# Nanobody substitutions against a bacterial PRC-barrel domain-containing protein

Target sequence: MRLSDENLRGRTVIGSDGRAVGEIAALFLDSDTWSLESLRVKLRKDIADELGASRTMFHAGIVEIPVRLIQSVADAVVLSVPVGGLRDVLPGEGEPASAH

Starting nanobody, numbered sequentially along the chain: EVQLVESGGGLVQPGGSLRLSCAASGFTSSSYITAWFRQAPGKEREGVSGIFIALGATYYADSVKGRFTISSDNAKNTVYLQMNSLRPEDTAVYYCARKVLTGTGVGHLPTEEYWGKGTLVTVSS

Folding the sequences together gives this model.
């Protein structure tokens, strides 16, 4: 069970390589602990096309990024992986989620 | 020293209002969620409302939506809970907590949660 945000300010999401991934569309909390669980990110079109060439889940232009991939939150949200690395670390359609 | 101090509790009639404050001191991290929890006698502690200050995101338990409003004053490092249309079932000790981004693989942030001592709210006719 997850809690959905209200009044979210738009922030850019940036990979560890400095490339813009997209913008935050939602933030989800665990409904029991009220700790941050994940971000929903609306991908830039060019990013969706680039990653979608190898994983079809990215064609939808929306991904969920678990909190473990967040490096920092300030004027932008910085991820701990480069943009291209998202295809290796995210579970999704077309490939089973990995525990690794 | 890290401290969270709640204030604003008291006795109020049903339908009344109170404003709780959670003043924070000693924190060096900006990446956290500040949340209000409450615990009534004989019940488990439950989440009430929360705010992720850096992103301005707010959250409410279904039981309080439309009646409670969470806000922050970042210059004062203080989070507020405006409680309107209070009901007897809102009677509880209210605690504020800082939920850091624990469990991230990056580990930039403190792993400890912080809790205040609580402030009592009694809603009684």
């Amino acid at each position: 069970m997850r809690l959905s945000d209200e009044n979210l300010r738009g922030r850019t999401v940036i990979g560890s390589d400095g490339r813009a991934v997209g913008e935050i569309a939602a933030l989800f909390l665990d409904s029991d602990t009220w700790s941050l669980e994940s971000l929903r990110v609306k991908l830039r079109k060019d990013i969706a096309d680039e990653l979608g060439a190898s994983r079809t889940m990215f064609h939808a232009g929306i991904v969920e990024i678990p909190v473990r991939l967040i490096q920092s939150v300030a004027d932008a949200v910085v991820l701990s992986v480069p943009v291209g690395g998202l295809r290796d670390v995210l579970p999704g359609e077309g490939e089973p989620a990995s525990a690794h | 020293e890290v401290q969270l101090v709640e204030s604003g509790g008291g006795l109020v009639q049903p339908g009344g209002s109170l404003r709780l404050s959670c003043a924070a001191s000693g924190f060096t991290s900006s990446s956290y969620i500040t949340a209000w929890f409450r615990q009534a006698p004989g019940k488990e502690r439950e989440g009430v409302s929360g705010i992720f200050i850096a992103l301005g995101a707010t959250y409410y338990a279904d039981s309080v939506k439309g009646r409670f409003t969470i806000s922050s004053d970042n210059a004062k490092n203080t989070v507020y809970l405006q409680m309107n249309s209070l009901r007897p079932e809102d009677t509880a000790v209210y605690y504020c907590a800082r939920k850091v981004l624990t469990g991230t693989g990056v580990g930039h942030l403190p792993t400890e949660e912080y809790w205040g001592k609580g402030t009592l709210v009694t809603v009684s006719s």

All structures and binding effects described here are predictions, not experimental observations.

## 1. T58S

T58S, in CDR2, gave a plain predicted loss, and the starting design remained the parent. Thr58 had hydrogen-bonded to the backbone of target Glu6 and to Asn7. Serine lost these bonds and made a backbone hydrogen bond to Asp5 instead. Threonine's extra methyl group may have kept the residue aligned with this target loop.

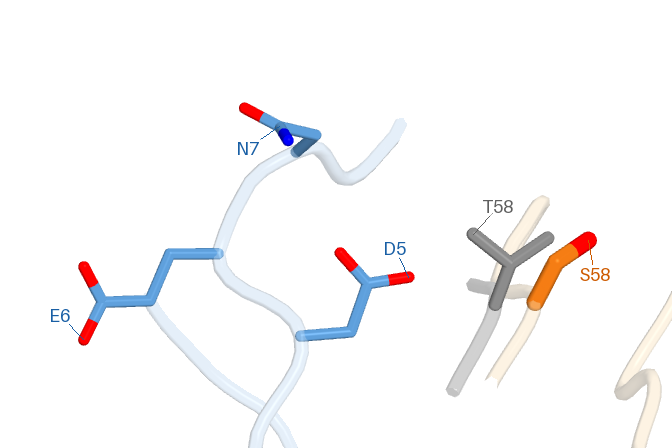
T58S, with the old side chain in gray, the new one in orange, and target Asp5, Glu6 and Asn7 in blue. These views use one predicted model apiece and draw its polar contacts as dashes; the text goes by what most predictions agree on, which may be fewer bonds.

## 2. Y59R

The CDR2 mutant Y59R was a far poorer predicted binder. Tyr59 had lain against target Leu3, Ser4, Asp5, Leu27, Leu29 and Trp34, and hydrogen-bonded to the Leu27 backbone. With arginine, no reliable binding pose emerged. A flexible, charged side chain was probably ill suited to this largely hydrophobic site.

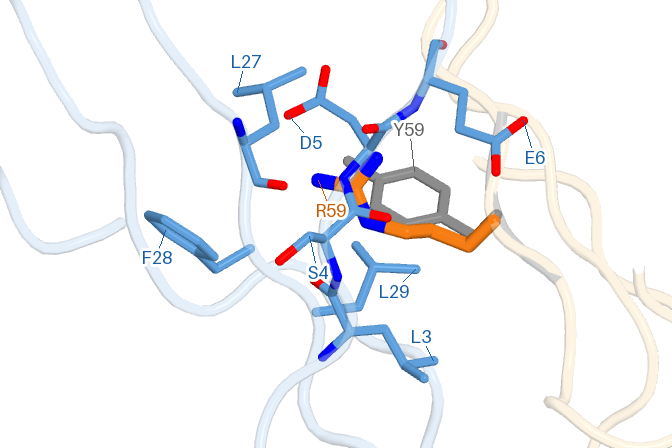
Y59R laid onto the parent's pose, near target Leu3, Asp5, Leu27 and Leu29.

## 3. G50I

A large predicted loss followed G50I in CDR2. Isoleucine packed against target Trp34, which glycine had only grazed, and binder Ala57 and Lys99 gained contacts with target Leu8 and Ser35. However, the backbone hydrogen bonds from binder Leu55 to target Arg9 and from Thr58 to Glu6 disappeared. The added bulk apparently displaced CDR2, at a cost the new contacts could not repay.

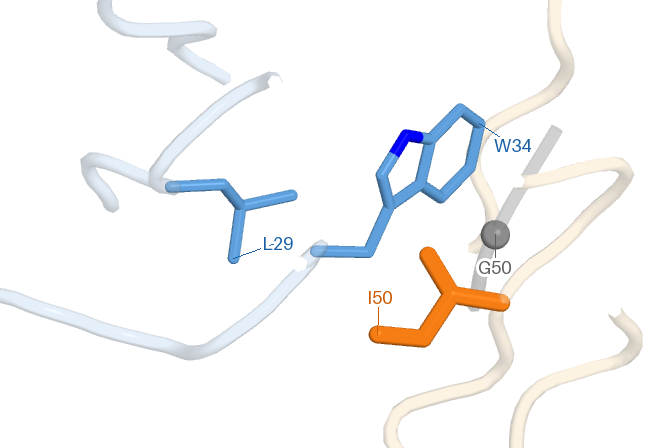
G50I beside target Leu29 and Trp34.

## 4. S31N+G56L+T58H

Combining S31N in CDR1 with G56L and T58H in CDR2 produced a far poorer predicted binder. In the parent, Ser31 hydrogen-bonded to the backbone of target Val73, Gly56 skirted the loop from Glu6 to Arg9, and Thr58 bonded to Glu6 and Asn7. The mutant could not be placed with confidence. Larger side chains may have crowded that loop, but no single substitution could be blamed.

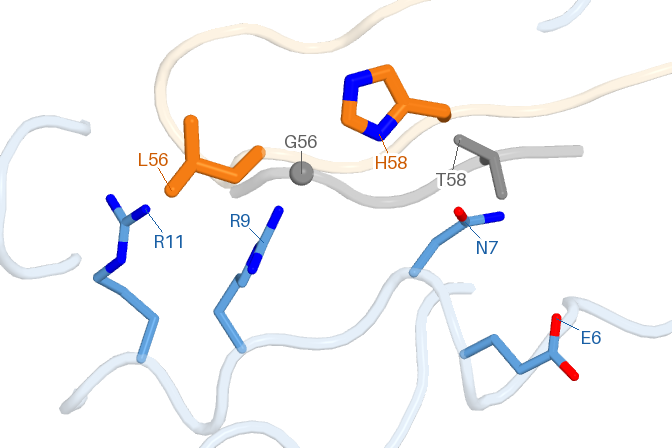
T58H and G56L with target Glu6, Asn7, Arg9 and Arg11.

## 5. H108T

H108T, in CDR3, left predicted binding essentially unchanged and was not retained. His108 had no stable target contact, and threonine only brushed Arg68 in a target helix, consistent with a peripheral position. Binder Ala35 settled against target Trp34 without evident benefit.

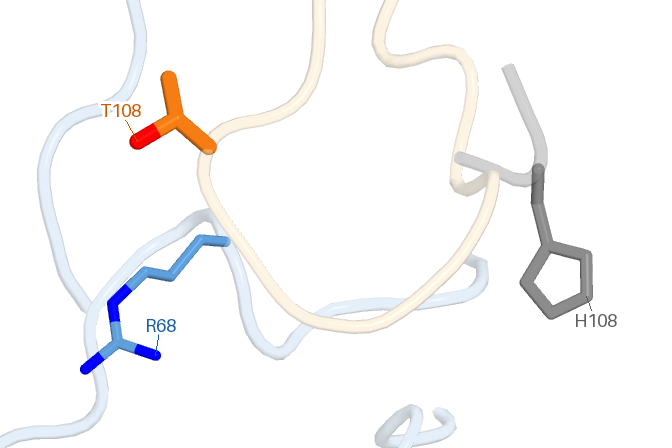
H108T near target Arg68, with the parent laid onto the mutant's pose.

## 6. E113D

The CDR3 substitution E113D was neutral in the prediction, and the parent was kept. Neither acidic side chain engaged the target steadily, so shortening it presumably mattered little. New packing of binder Ala35 and Lys99 against target Trp34 brought no net advantage.

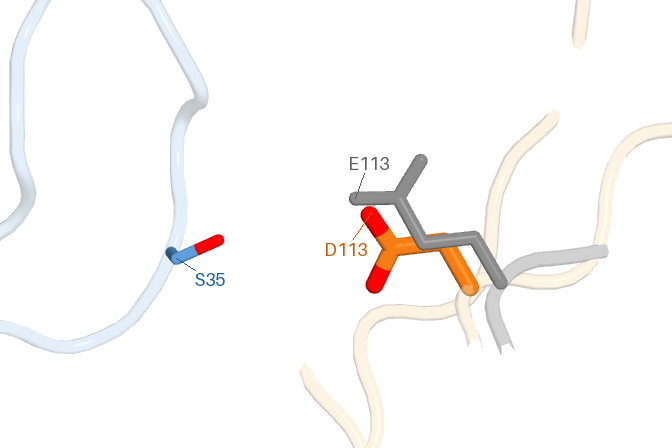
E113D shown with target Ser35.

## 7. A54F

With A54F in CDR2, the predicted loss was large. Ala54 had made only glancing contact with target Arg11 and Val73, and the mutant had no dependable pose. The space beside these residues may not have accommodated a broad, rigid ring.

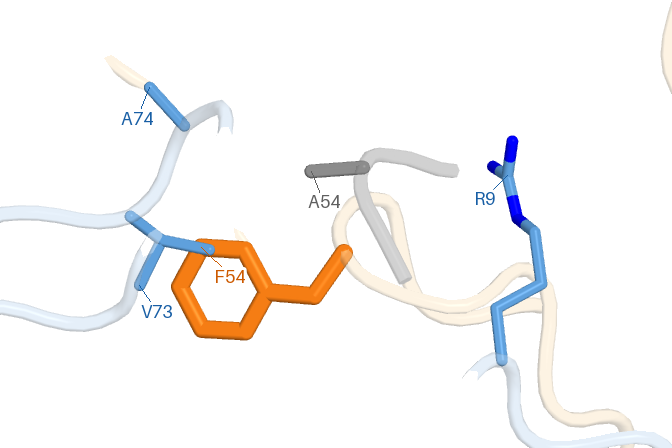
A54F laid onto the parent's pose, near target Arg9, Val73 and Ala74.

## 8. L55E

L55E, also in CDR2, made a much poorer predicted binder. Leu55 had nestled among target Arg11, Ile24, Leu27 and Val73 while its backbone paired with that of Arg9. Glutamate yielded no convincing complex. Despite the nearby arginines, burying a carboxylate among aliphatic side chains was probably too costly.

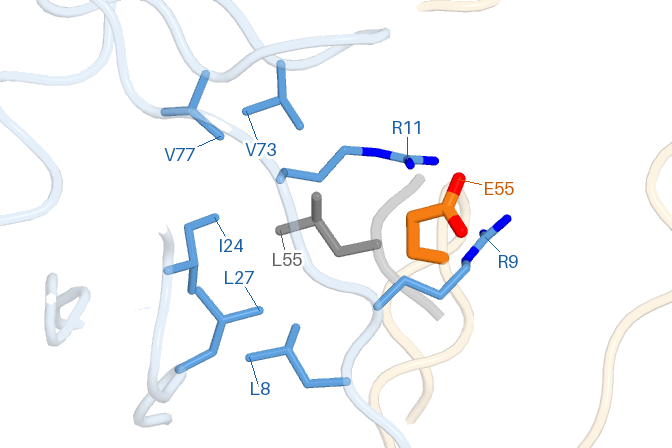
L55E laid onto the parent's pose, among target Arg9, Arg11, Ile24, Leu27 and Val73.

## 9. A35L+A54I+L101I

A35L in CDR1, A54I in CDR2 and L101I in CDR3 together gave a plain predicted gain, and this mutant became the parent. Leu35 packed against target Trp34, which alanine had scarcely reached. Ile54 went beyond alanine's light contacts, resting on target Ala74 and making a backbone hydrogen bond to Arg11. Ile101 sat against target Leu36, whereas leucine had only skimmed Leu36, Val67 and Val73.

Elsewhere, binder Ala61 met target Trp34, and Lys99 gained a hydrogen bond to Ser35. Aliphatic side chains seemed to have tightened loosely packed spots, although their individual contributions could not be separated.

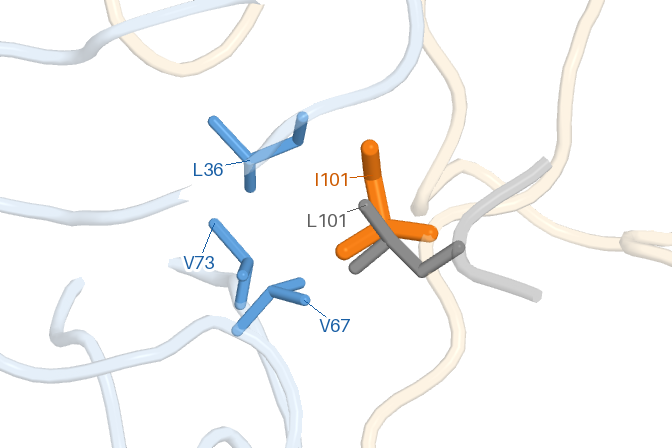
L101I with target Leu36, Val67 and Val73.

## 10. Y59W

Against the new parent, Y59W in CDR2 caused a large predicted loss. Tyrosine's packing around target Leu3, Leu27 and Leu29 and its bond to the Leu27 backbone gave way to an uncertain pose. Aromaticity alone was evidently insufficient: tryptophan is bulkier and lacks the hydroxyl that probably made that bond.

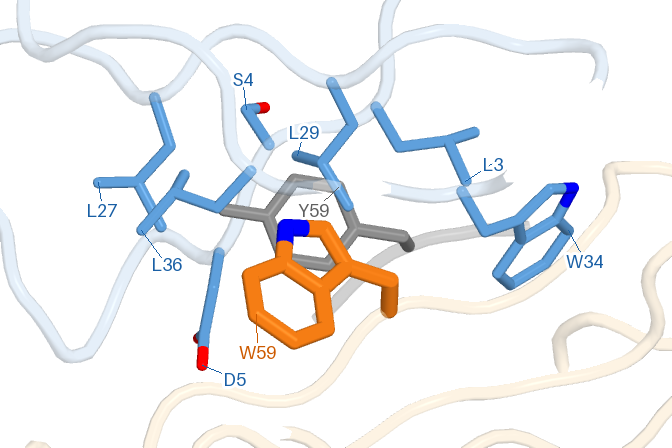
Y59W with target Leu3, Leu27, Leu29 and Trp34.

## 11. K99R

The CDR3 mutant K99R was a far poorer predicted binder. Like lysine, arginine hydrogen-bonded to target Ser35 and the Thr33 backbone, so the contacts did not explain the result. Conserving charge and bonding partners was not enough here.

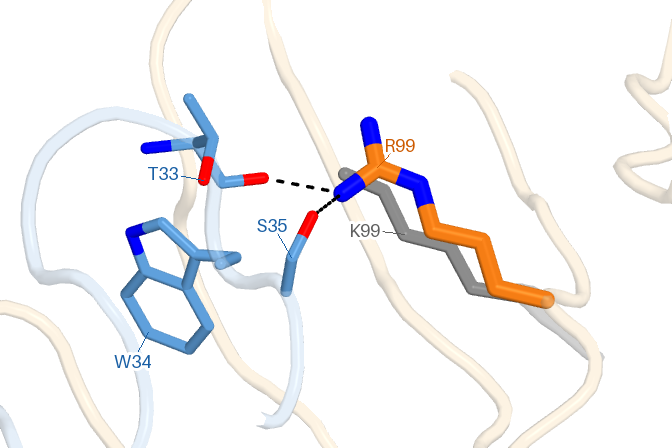
K99R beside target Thr33, Trp34 and Ser35.

## 12. Y59M

Y59M, in CDR2, led to a plain predicted loss. Methionine kept the packing against target Leu3 and Leu29, but lost tyrosine's contacts with Ser4, Asp5 and Leu27, including the hydrogen bond. Binder Ile54 gained contact with target Val73. The loss was milder than with arginine or tryptophan, suggesting that a compact, nonpolar side chain could fill part of tyrosine's role.

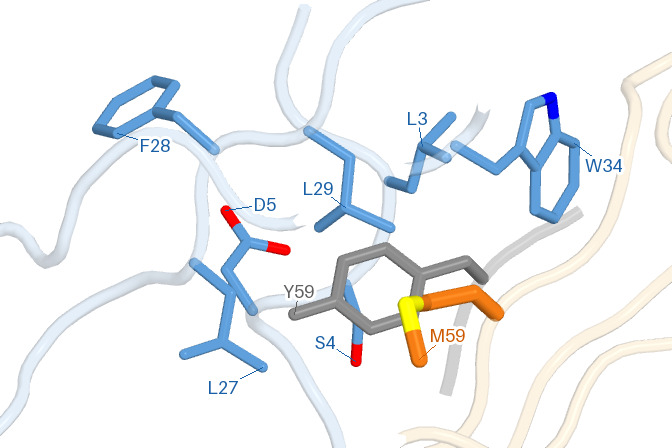
Y59M with target Leu3, Ser4, Asp5, Leu27 and Leu29.

## 13. L55W

Introducing L55W into CDR2 resulted in a much poorer predicted binder. Tryptophan retained leucine's packing partners and also reached target Val77, but the backbone hydrogen bond with Arg9 was lost. Binder Phe52 shifted from target Val73 to Leu29, and Ala57 met Leu8. Taken with L55E, this suggested that the pocket needed a hydrophobic side chain small enough to let the backbones pair.

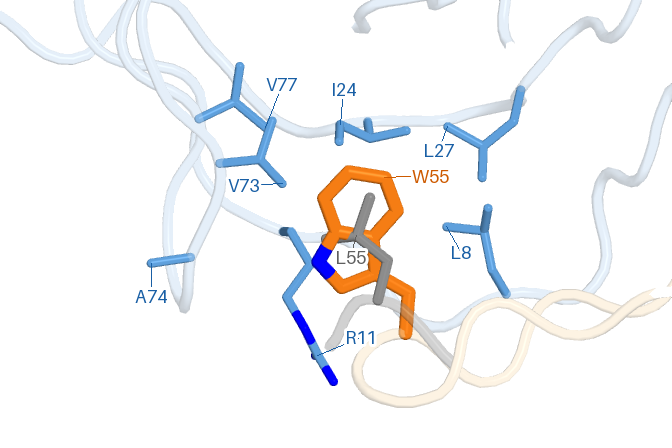
L55W among target Arg11, Ile24, Leu27, Val73 and Val77.

## 14. G103Y

For G103Y in CDR3, the outcome was a large predicted loss. Gly103 had formed a backbone-to-backbone hydrogen bond with target Ile70, whereas the mutant had no trustworthy pose. That close approach may have depended on glycine's small size or conformational freedom.

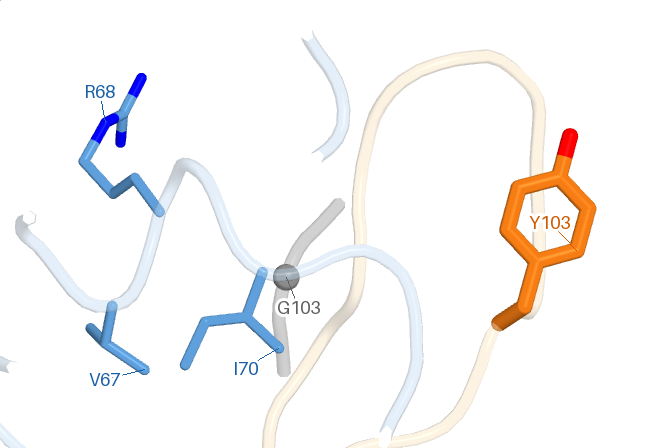
G103Y laid onto the parent's pose, near target Val67, Arg68 and Ile70.

## 15. I33K+G50A+G56S

The mutant carrying I33K in CDR1 with G50A and G56S in CDR2 was a far poorer predicted binder. The original residues had only light contacts: Ile33 with target Leu29, Gly50 with Trp34, and Gly56 with Asn7, Leu8 and Arg9. No well-defined complex was obtained. A charge beside hydrophobic residues, or crowding where the glycines had been, could each have contributed.

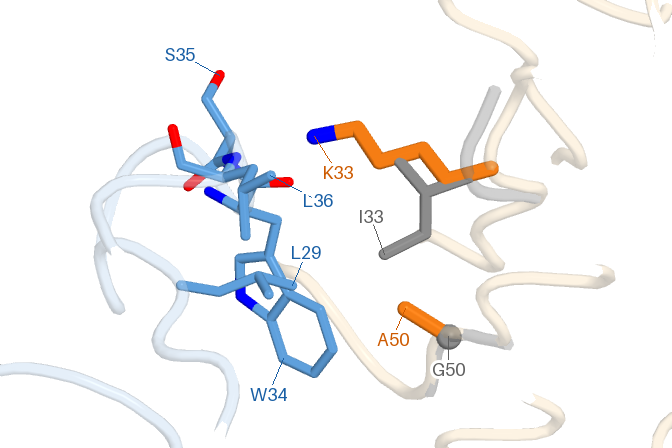
I33K and G50A laid onto the parent's pose, near target Leu29, Trp34, Ser35 and Leu36.

## 16. I54M+G56N+G105A

A plain predicted loss accompanied I54M and G56N in CDR2 combined with G105A in CDR3. Met54 preserved isoleucine's contacts with target Arg11 and Ala74. Asn56 engaged the target more closely than glycine had, bonding to the Asn7 backbone and leaning on Arg9. Ala105 lost glycine's faint contact with target Arg68. These contacts offered no clear explanation for the decline.

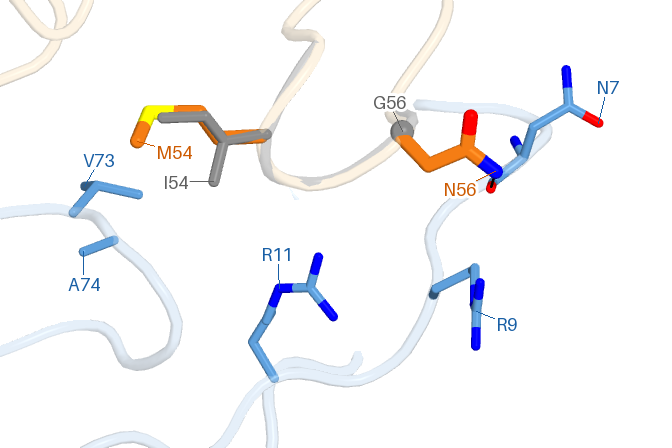
I54M and G56N with target Asn7, Arg9, Arg11, Val73 and Ala74.

## 17. L35N

L35N, in CDR1, brought a large predicted loss. Leu35 had rested on target Trp34, and with asparagine the binding pose became uncertain. Since the smaller alanine had supported a pose in earlier designs, the likely problem was a polar amide against the indole ring.

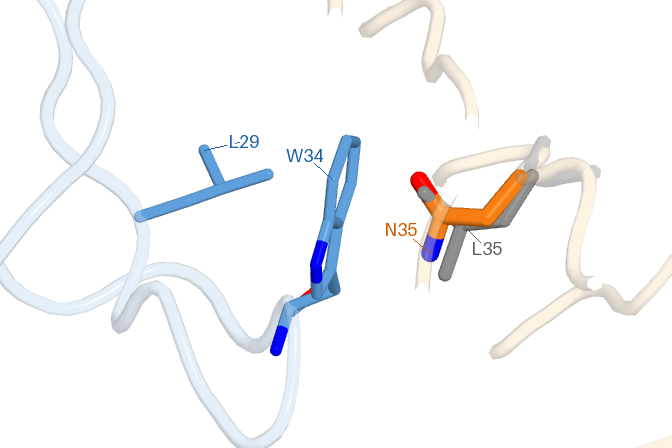
L35N laid onto the parent's pose, beside target Leu29 and Trp34.

## 18. G56D

The CDR2 mutant G56D was a plainly poorer predicted binder. Glycine had lightly touched target Asn7, Leu8 and Arg9, while aspartate made no lasting contact, even with the arginine. Every mutant that replaced Gly56 had fared worse, though only this one isolated the position. The loop may have relied on a backbone conformation most accessible to glycine.

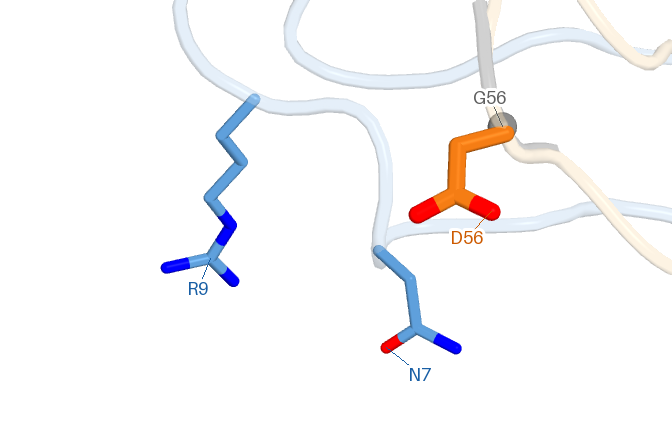
G56D near target Asn7 and Arg9.

## 19. F52I

F52I, in CDR2, yielded a plain predicted gain and was retained. Phe52 had packed against target Val73, whereas isoleucine merely grazed Leu27. Direct contacts therefore did not account for the gain, although removing the ring may have let neighbouring residues settle more comfortably.

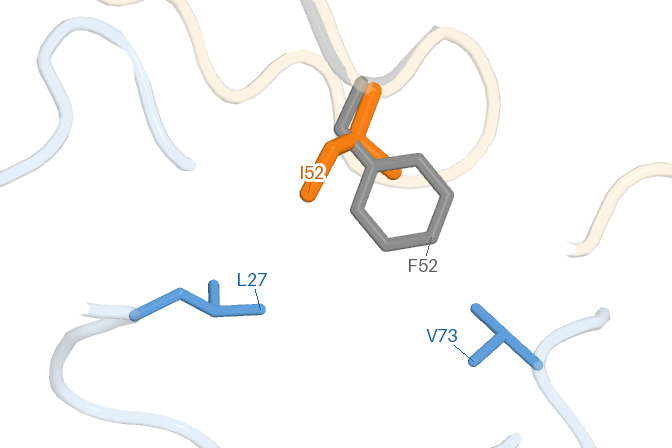
F52I with target Leu27 and Val73.

## The best design and the target's preferences

The best design carried A35L+F52I+A54I+L101I. It had a confidently modelled interface and was a far better predicted binder than the starting nanobody.

Final sequence: EVQLVESGGGLVQPGGSLRLSCAASGFTSSSYITLWFRQAPGKEREGVSGIIIILGATYYADSVKGRFTISSDNAKNTVYLQMNSLRPEDTAVYYCARKVITGTGVGHLPTEEYWGKGTLVTVSS

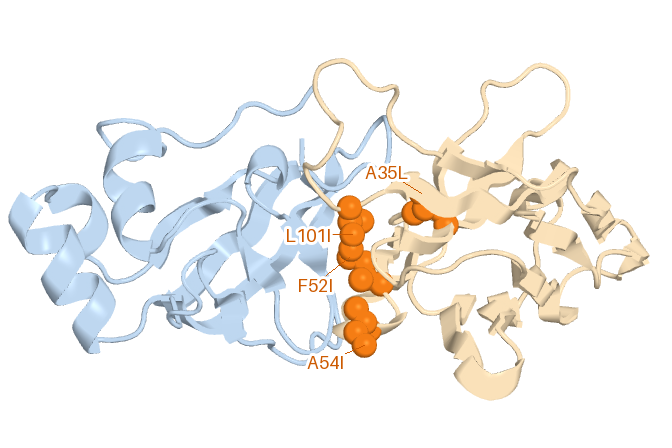
The final complex, with the target in pale blue, the binder in pale orange and side chains differing from the start as orange spheres.

The predictions favored an interface centred on CDR2. Binder position 55 was best served by leucine, filling the pocket of target Arg11, Ile24, Leu27 and Val73 while its backbone paired with Arg9. Position 58 favored threonine, bonded to target Glu6 and Asn7. Position 59 favored tyrosine, which combined packing among target Leu3, Leu27 and Leu29 with a hydrogen bond to the Leu27 backbone.

Around this core, the predictions favored nonpolar side chains of moderate size. Binder Leu35 joined framework Phe37 and Ala61 against target Trp34, while Ile33 met target Leu29, Ile54 met Ala74, and Ile101 met Leu36 and Val73. Isoleucine was preferred to phenylalanine at binder position 52. In CDR3, lysine was preferred to arginine at position 99, facing target Thr33 and Ser35, and Gly103 paired with the Ile70 backbone. Binder positions 108 and 113 tolerated the substitutions tried.

The predictions argued against charged or polar replacements at binder positions 35, 55 and 59, larger rings at 54, 55 and 59, and replacement of Gly50, Gly56 or Gly103. Extra packing was predicted to be a poor trade when it came at the expense of the backbone hydrogen bonds anchoring CDR2.